# Minibinder design against general stress protein

Target, general stress protein (possibly one domain of it): MTSSTDPRDQREHLWSMIKDLKFAMFTTRHPNGHLHARPMTTQNKKLDEDDRLWFFMSRRGDSVEDLAKEPNVNISYADPGKDSYVSVAGTARVSDDKAKARELWNKMTEAWFPGGVDDPDVALVEVTITHAHYWDVKENKLTQLFKMAKAAVTGKPPSGMGETGEVRMHADSR

Starting binder: SMSRAELERLLRKLKAGLRNMRKIKVMLKEKVDELRADGLSQSRPRKFEAFYYESIVIIARLERGIRNVEAQL

Predicted complex (target, then binder):
Amino acid sequence: MTSSTDPRDQREHLWSMIKDLKFAMFTTRHPNGHLHARPMTTQNKKLDEDDRLWFFMSRRGDSVEDLAKEPNVNISYADPGKDSYVSVAGTARVSDDKAKARELWNKMTEAWFPGGVDDPDVALVEVTITHAHYWDVKENKLTQLFKMAKAAVTGKPPSGMGETGEVRMHADSR
Amino acid sequence: SMSRAELERLLRKLKAGLRNMRKIKVMLKEKVDELRADGLSQSRPRKFEAFYYESIVIIARLERGIRNVEAQL
Repeated sequence: MTSSTDPRDQREHLWSMIKDLKFAMFTTRHPNGHLHARPMTTQNKKLDEDDRLWFFMSRRGDSVEDLAKEPNVNISYADPGKDSYVSVAGTARVSDDKAKARELWNKMTEAWFPGGVDDPDVALVEVTITHAHYWDVKENKLTQLFKMAKAAVTGKPPSGMGETGEVRMHADSR
Repeated sequence: SMSRAELERLLRKLKAGLRNMRKIKVMLKEKVDELRADGLSQSRPRKFEAFYYESIVIIARLERGIRNVEAQL
């Protein structure tokens, strides 16, 4: 297996954590300058090669209007029981892709929007990921324990100690 | 050559390393099983599986080293 710093492995790790975590807090900037956040469910069925996340939003709240004024968003995932956290920075827009909306529609979404995918209060939102951090504390601790124990036995310095879970996507290559 | 005190100190270090690596081996196997069960990633369980295989080799070396030191005491 390749190094844990391989961008493809970090991207796969990021996606596996996003898929595993239950709640995302989706943060938008309101016109008054305040940051507003609300729970949302990531709709992706598989890792998107274009580094996109998909959400359904209600047009009745303030989130769609916020995006029209400021597309920069943050999406946070947390599970304290697993000691796992993700922070995603990206840009969001309302998508016109009705085929994608029907593809992603499911029973959970139906419970939130009983009028169905064609309900005019439903907006499909596409987020292009620019940068993400993840904290997989338990995996990092286990990796550190093994590398230190190996170094103590072999007399060789451990490699890759202190690695953080940080992913920079192709769209943010600065 | 090593004195008896030096050999006894080395033996204690080897035994401590063996106990620690055996604990880590179990933790590595449990992590592999957990990650394969959820099926969300291919690279994560492969990483820990490689560590698990390495731990087996290291344990065998420690066991051999312990026997060699004990033979000198």

All structures here were computed rather than measured, so every effect on binding is a prediction.

## Trial 1: S41N+F51W+I58M+L62Y

Binder loop residue S41 hydrogen-bonded to target E12. On binder helix 2, F51 lay against target T143 and F146, I58 against K150 and V153, and L62 against V153. After these changes, the binder was predicted to hold the target more tightly than the starting design did, and it became the current lead.

W51 additionally reached target K147 and M58 reached F146, while Y62 stayed on V153 and N41 bonded to S16. Broader coverage of the target helix probably helped, though no single change could be credited.

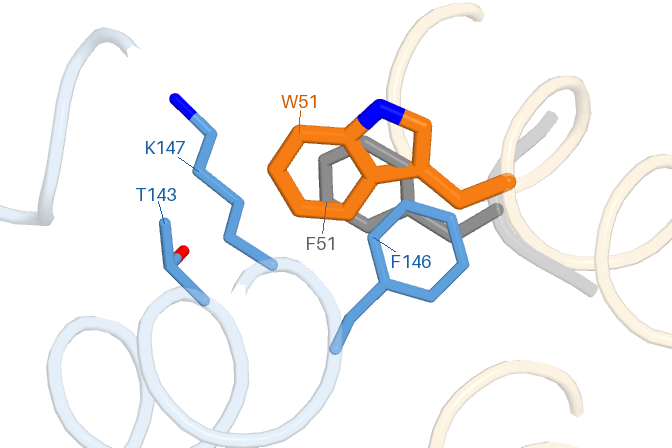
F51W beside target T143, F146 and K147, with the old side chain gray, the new one orange and target residues blue. Only one of the repeated predictions is pictured each time, with dashes for its possible hydrogen bonds; some don't hold up in repeat predictions, and the text doesn't count them.

## Trial 2: I24V+R44Y+E54Q+R61Q

Binder I24, on helix 1, touched target L145 and F146. On helix 2, R44 contacted target E12 and H13 and formed a salt bridge with E139, E54 lay on F146 and paired with K150, and R61 grazed V153. With these changes installed, the model predicted a far inferior binder.

No reliable pose emerged. Removing the charges that paired with target E139 and K150 was one plausible cause.

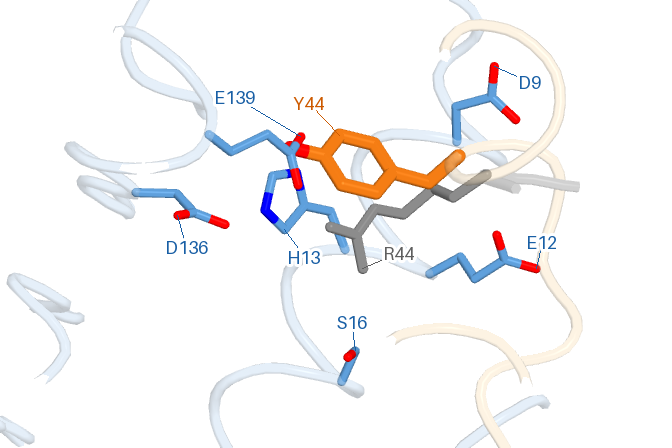
R44Y laid onto the earlier pose, near target E12, H13, D136 and E139.

## Trial 3: K31Q+N41M+Q42M+F48P

Binder K31 (helix 1) and F48 (helix 2) both touched target E139 and L142, with K31 salt-bridged to E139. Binder N41 hydrogen-bonded to target S16, and Q42 made a backbone hydrogen bond with E12. With the changes introduced, predicted affinity fell sharply.

The complex could not be modeled with confidence. Proline may have disrupted helix 2 while removing an aromatic contact, and glutamine could not supply K31's charge.

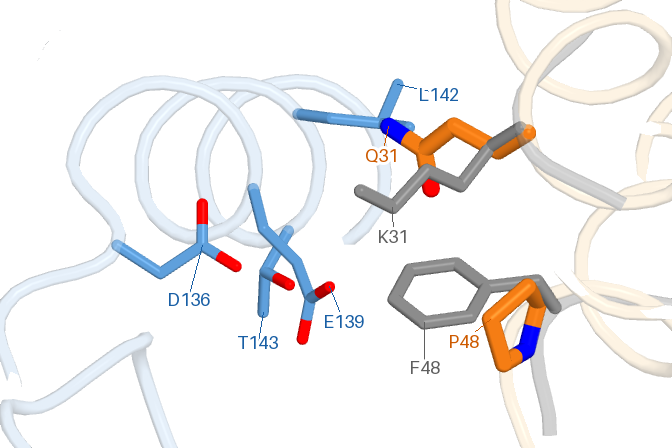
K31Q+F48P laid onto the earlier pose, near target D136, E139, L142 and T143.

## Trial 4: R44Y+W51Y

Binder R44 linked target E12 and H13 with E139, and W51 covered T143, F146 and K147. After this pair of changes, the binder was expected to hold on far more loosely than the current lead.

Its placement was uncertain. R44Y had also appeared in trial 2, casting suspicion on a neutral ring beside acidic target residues, although W51Y could have contributed.

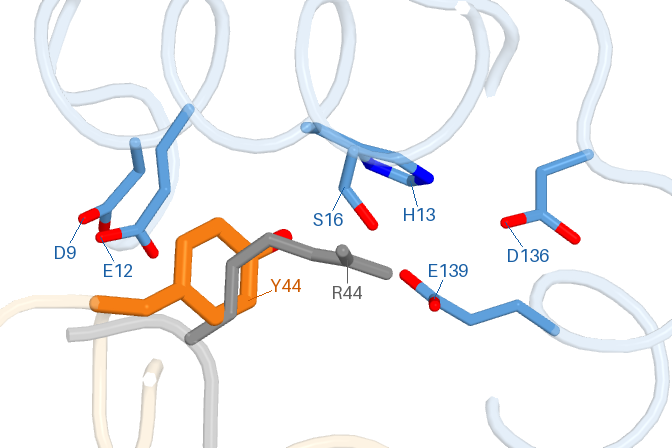
R44Y laid onto the earlier pose, near target E12, H13, D136 and E139.

## Trial 5: E54V+Y62E

Binder E54 touched target F146 and paired with K150, while Y62 rested on V153. The variant was predicted to be a much poorer binder.

No dependable pose was found. Valine could not pair with the target lysine, and glutamate would bring charge to a hydrophobic spot, so either change might have been responsible.

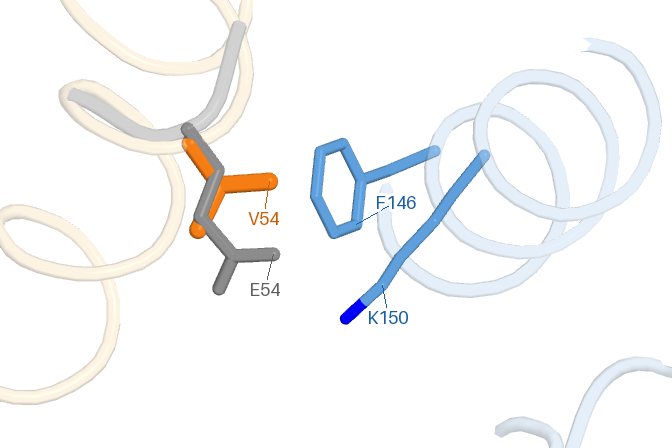
E54V laid onto the earlier pose, beside target F146 and K150.

## Trial 6: W51M+E54Q

Binder W51 spanned target T143, F146 and K147, next to the salt bridge from binder E54 to target K150. With both replaced, computed affinity fell.

M51 kept target T143 and F146 but lost K147. Q54 stayed on F146 and made only a hydrogen bond to K150. Reduced coverage and the missing charge pair could both have mattered.

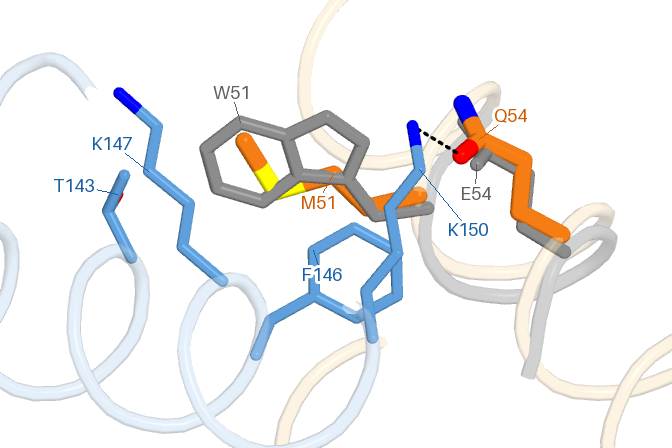
W51M+E54Q beside target T143, F146, K147 and K150.

## Trial 7: D38E+R44W

Binder D38, on helix 1, bonded to target S16 and paired with K19, close to the like-charged D20. Binder R44 engaged target E12, H13 and E139. After the changes, the predicted hold was far looser than the current lead's.

The binder shifted. E38 had no stable contact, W44 lay against target W135, D136 and V137, and binder K31 lost its bridge to E139. Tryptophan apparently could not stand in for arginine's polar interactions.

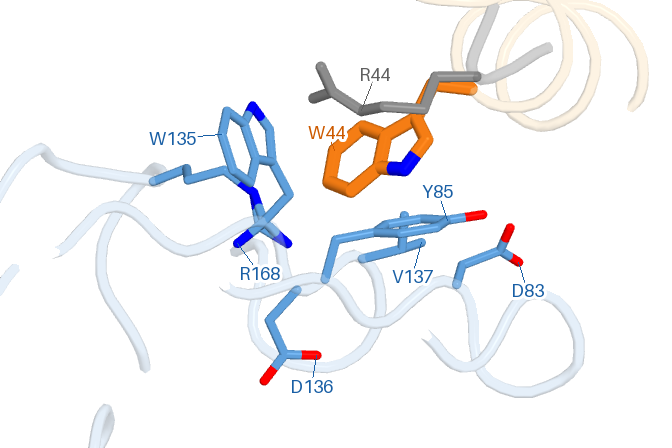
R44W with the old binder laid onto the new pose, near target W135, D136 and V137.

## Trial 8: R19A+P45L

Neither binder R19 (helix 1) nor P45 (helix 2) touched the target consistently. With these changes installed, the design was predicted to be a superior binder and became the current lead.

The new residues made no stable contacts either. Nearby, binder N41 moved from target S16 to E12, and binder L40 settled against S16. Alanine and leucine favor helices, and removing the proline may have steadied helix 2, but direct contacts did not explain the gain.

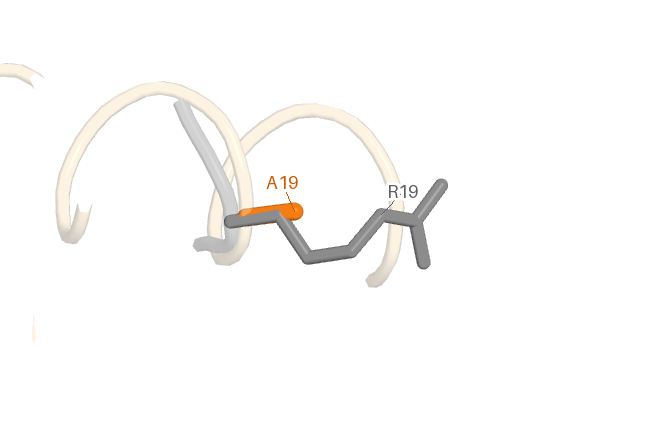
R19A, with no target residue close enough to be drawn.

## Trial 9: S43R+S55M

On binder helix 2, S43 hydrogen-bonded to target T2 and D9, and S55 brushed F146. With the changes introduced, predicted affinity held roughly steady, and the current lead stayed.

R43 formed salt bridges with target D6 and D9, and M55 packed against F146. However, binder M21 lost target A149, L28 lost F146 and L40 lost K19, which may have canceled any benefit.

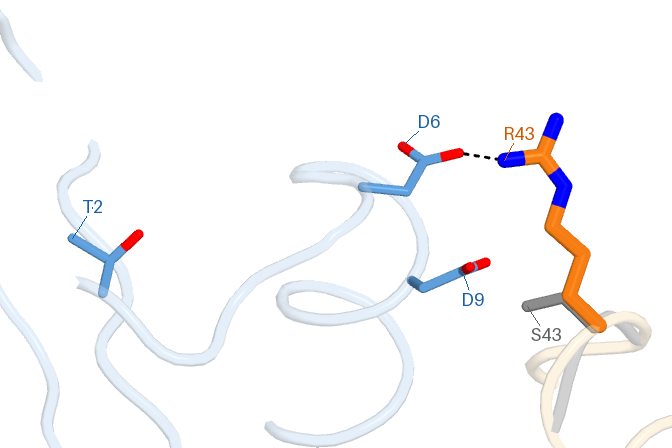
S43R beside target T2, D6 and D9.

## Trial 10: K47F+M58Q+R61K+Y62F

Along binder helix 2, K47 grazed target M1, M58 lay across F146, K150 and V153, and both R61 and Y62 touched V153. After these changes, the binder was modeled as holding on much more loosely than the current lead.

The pose was unreliable. Polar glutamine at 58 seemed a poor match for the nonpolar surface there, but its effect could not be separated from the rest.

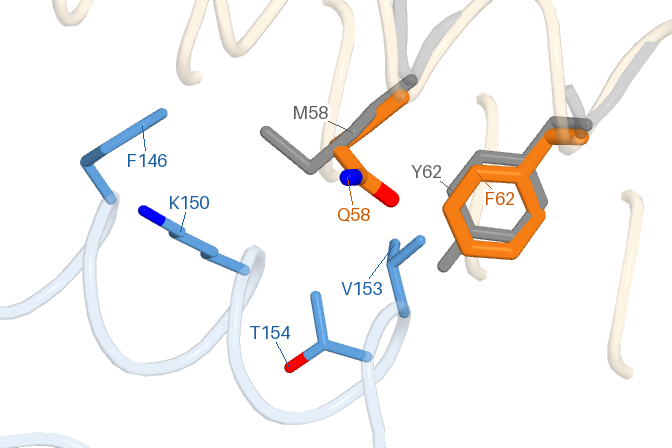
M58Q+Y62F laid onto the earlier pose, near target F146, K150, V153 and T154.

## Trial 11: L28F+K31R

On binder helix 1, L28 sat against target L142 and F146, while K31 touched L142 and paired with E139. With both changes installed, the prediction was for a far inferior binder.

F28 kept the same partners, and R31 kept the salt bridge but left L142. Binder F48 also lost target L142, and M27 lost L145. The bulkier side chains may have crowded this hydrophobic cluster.

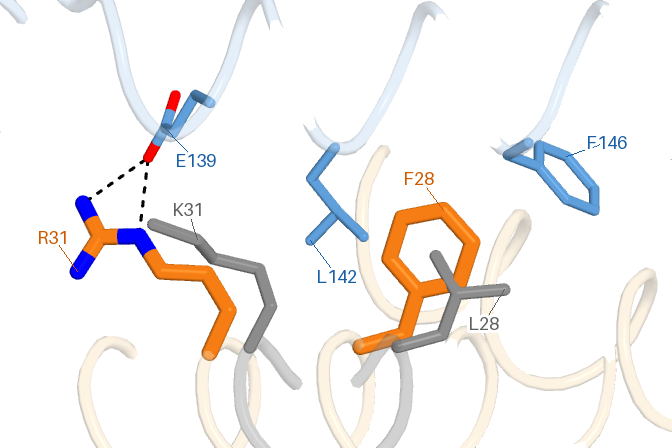
L28F+K31R beside target E139, L142 and F146.

## Trial 12: L14N+N41S+W51F+Y62L

Binder L14, on helix 1, had no regular target contact. Binder N41 touched target E12 and made a backbone hydrogen bond with it, W51 covered T143, F146 and K147, and Y62 met V153. With these changes, predicted affinity dropped.

N14 stayed off the interface, S41 only skimmed target E12, and L62 kept V153. Like M51 earlier, F51 missed K147, consistent with tryptophan's larger ring being useful.

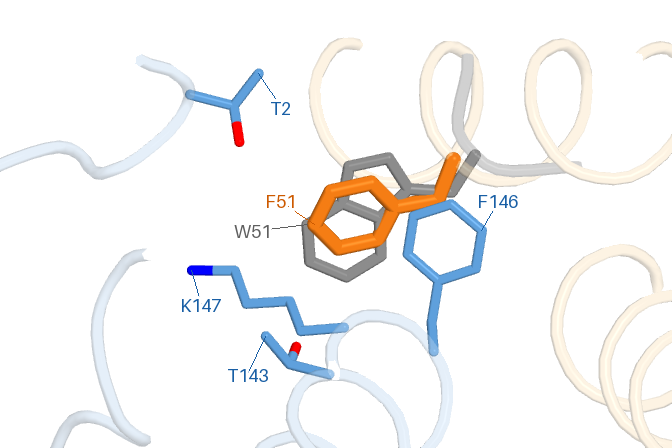
W51F beside target T143, F146 and K147.

## Trial 13: M21H+Y62I

Binder M21, on helix 1, touched target A149, and Y62 touched V153. After the changes, the binder was expected to hold on about as tightly as the current lead, which was retained.

H21 contacted target A149 and V153 and hydrogen-bonded to the A149 backbone, while I62 remained on V153. Both positions seemed to accept alternatives, unless opposing effects canceled.

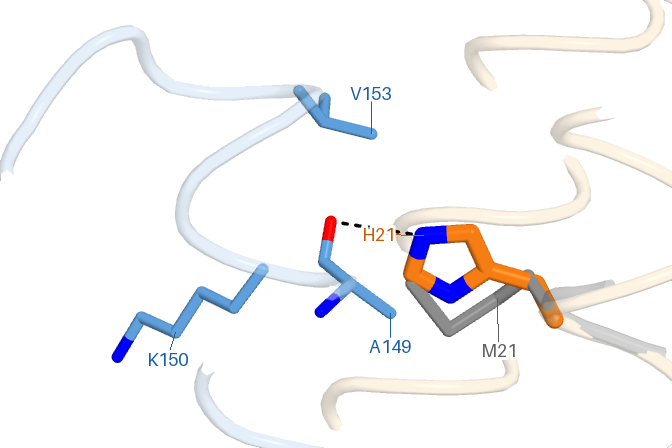
M21H beside target A149, K150 and V153.

## Trial 14: R44K+E54D

In the current lead, binder R44 touched target H13, hydrogen-bonded to S16 and paired with both D136 and E139. Binder E54 touched target F146 and paired with K150. With these changes installed, the design was predicted to be a far weaker binder.

K44 contacted target H13 and E139 but lost S16 and D136, whereas D54 kept its partners. Charge alone appeared insufficient: arginine's branched tip can reach more partners than lysine's, although the shorter aspartate might also have carried a cost.

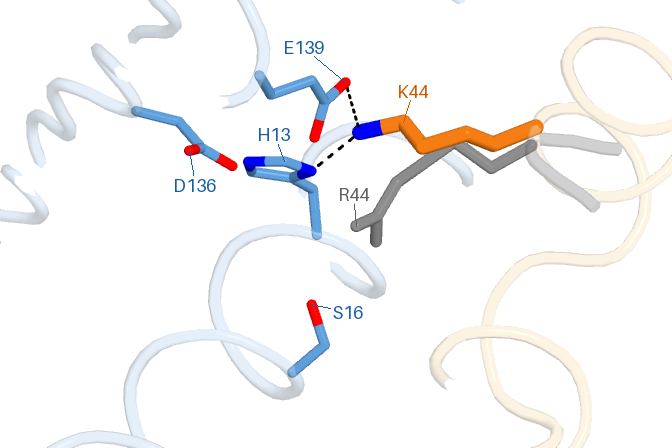
R44K beside target H13, S16, D136 and E139.

## Trial 15: K47Y+F48N

Binder K47 made only glancing contact with target M1, and F48 rested against E139 and L142. With the changes introduced, computed affinity fell steeply.

The model could not place the binder confidently. Small, polar asparagine probably left target L142 poorly covered, in keeping with trial 3, though K47Y was not ruled out.

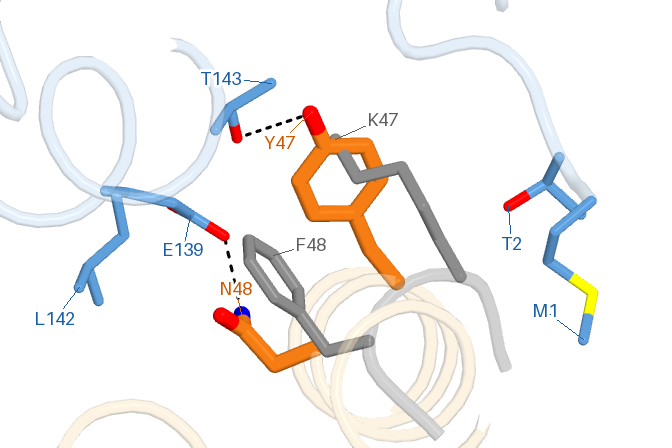
K47Y+F48N near target M1, E139, L142 and T143.

## Trial 16: D38E+N41S+S43R+W51D

Binder D38 paired with target K19, N41 engaged E12, S43 bonded to T2 and D9, and W51 covered T143, F146 and K147. After these changes, the predicted hold was looser than the current lead's.

The pose moved. E38 traded target K19 for S16, S41 made only faint contacts, and D51 touched only F146. R43 paired with target D6 and D9 but approached the like-charged R8. Those new salt bridges apparently did not make up for lost packing.

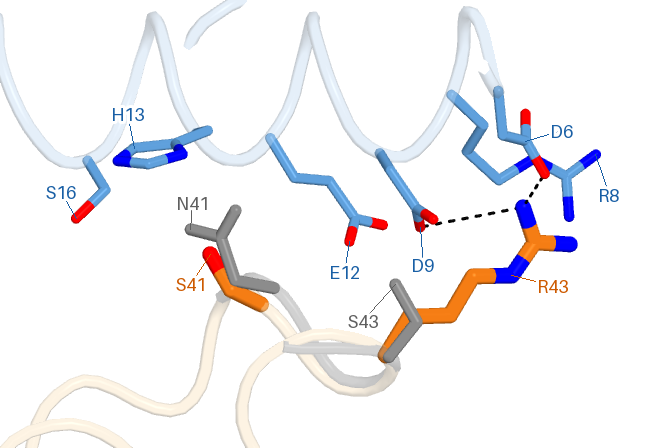
S43R+N41S with the old binder laid onto the new pose, near target D6, R8, D9 and E12.

## Trial 17: L28A+Y62T

Binder L28 contacted target L142 and F146, and Y62 contacted V153. With both replaced, the model predicted a far inferior binder.

A28 scarcely reached target L142, T62 had no lasting contact, and binder K31 also left L142. The smaller side chains probably left hydrophobic surface uncovered. Together with trial 11, this suggested that position 28 suits a medium-sized residue.

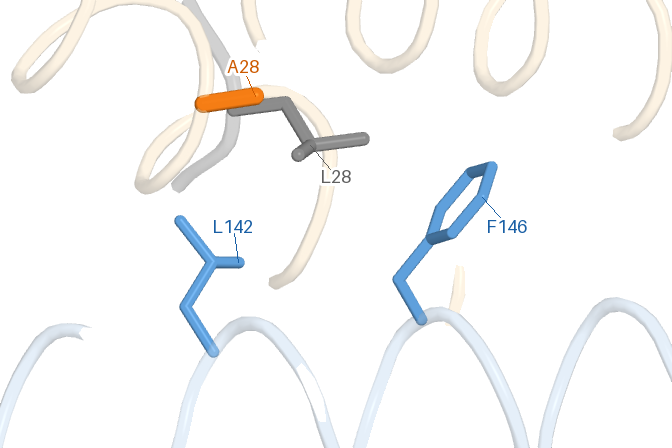
L28A beside target L142 and F146.

## Trial 18: N41M+R61Y

Binder N41 lay against target E12 with a backbone hydrogen bond, and R61 touched V153. With these changes introduced, predicted affinity declined.

M41 touched target E12 and H13 without that bond, binder L40 lost target S16, and Y61 stayed on V153. A less favorable loop arrangement was a possible cause, though R61Y may have contributed.

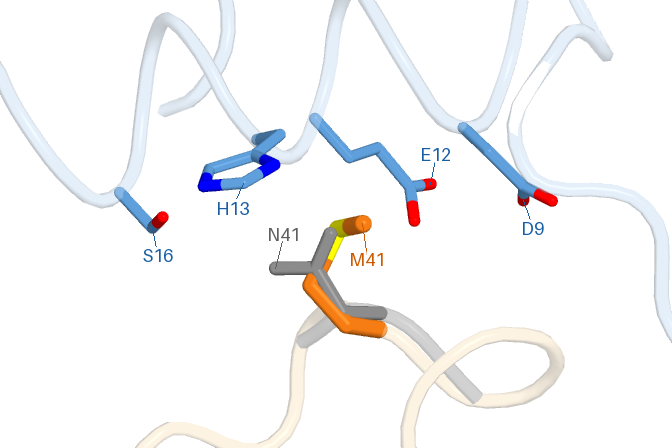
N41M beside target D9, E12, H13 and S16.

## Final design

The best design came from trial 8 and carried R19A+S41N+P45L+F51W+I58M+L62Y. It was predicted to bind far better than the starting design, with a confidently modeled interface.

Final binder: SMSRAELERLLRKLKAGLANMRKIKVMLKEKVDELRADGLNQSRLRKFEAWYYESIVMIARYERGIRNVEAQL

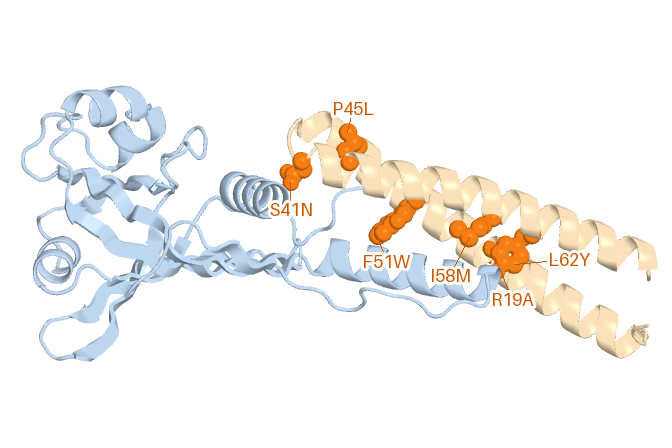
The whole final complex, with the target pale blue, the binder pale orange and side chains that differ from the start as orange spheres.

## What this target wants from a binder

Every trial combined changes, so preferences at single positions remain inferences.

The predictions favored close hydrophobic coverage of the target helix from L142 to V153. Binder I24, M27, L28 and F48 covered the region around target L142, L145 and F146, with leucine preferred at 28 and an aromatic ring at 48. Further along, the favored residues were tryptophan at binder 51, reaching target K147, and methionine at 58, spanning F146 to V153. Binder 62 suited a sizable hydrophobic residue such as tyrosine or isoleucine, and 21 appeared to accept histidine as well as methionine.

Around this patch, the predictions favored specific charge pairs: binder R44 with target D136 and E139, K31 with E139, and E54 with K150. Binder D38 also paired with target K19, and asparagine was preferred at loop position 41, beside target E12. Helix-favoring residues at binder 19 and 45 were favored together, despite making no stable contacts.

The predictions argued against replacing binder R44, even with lysine, and against enlarging or shrinking L28, putting smaller residues at 51, removing E54's charge, or placing proline or polar residues at hydrophobic contacts. Extra salt bridges from binder 43 brought no evident predicted gain.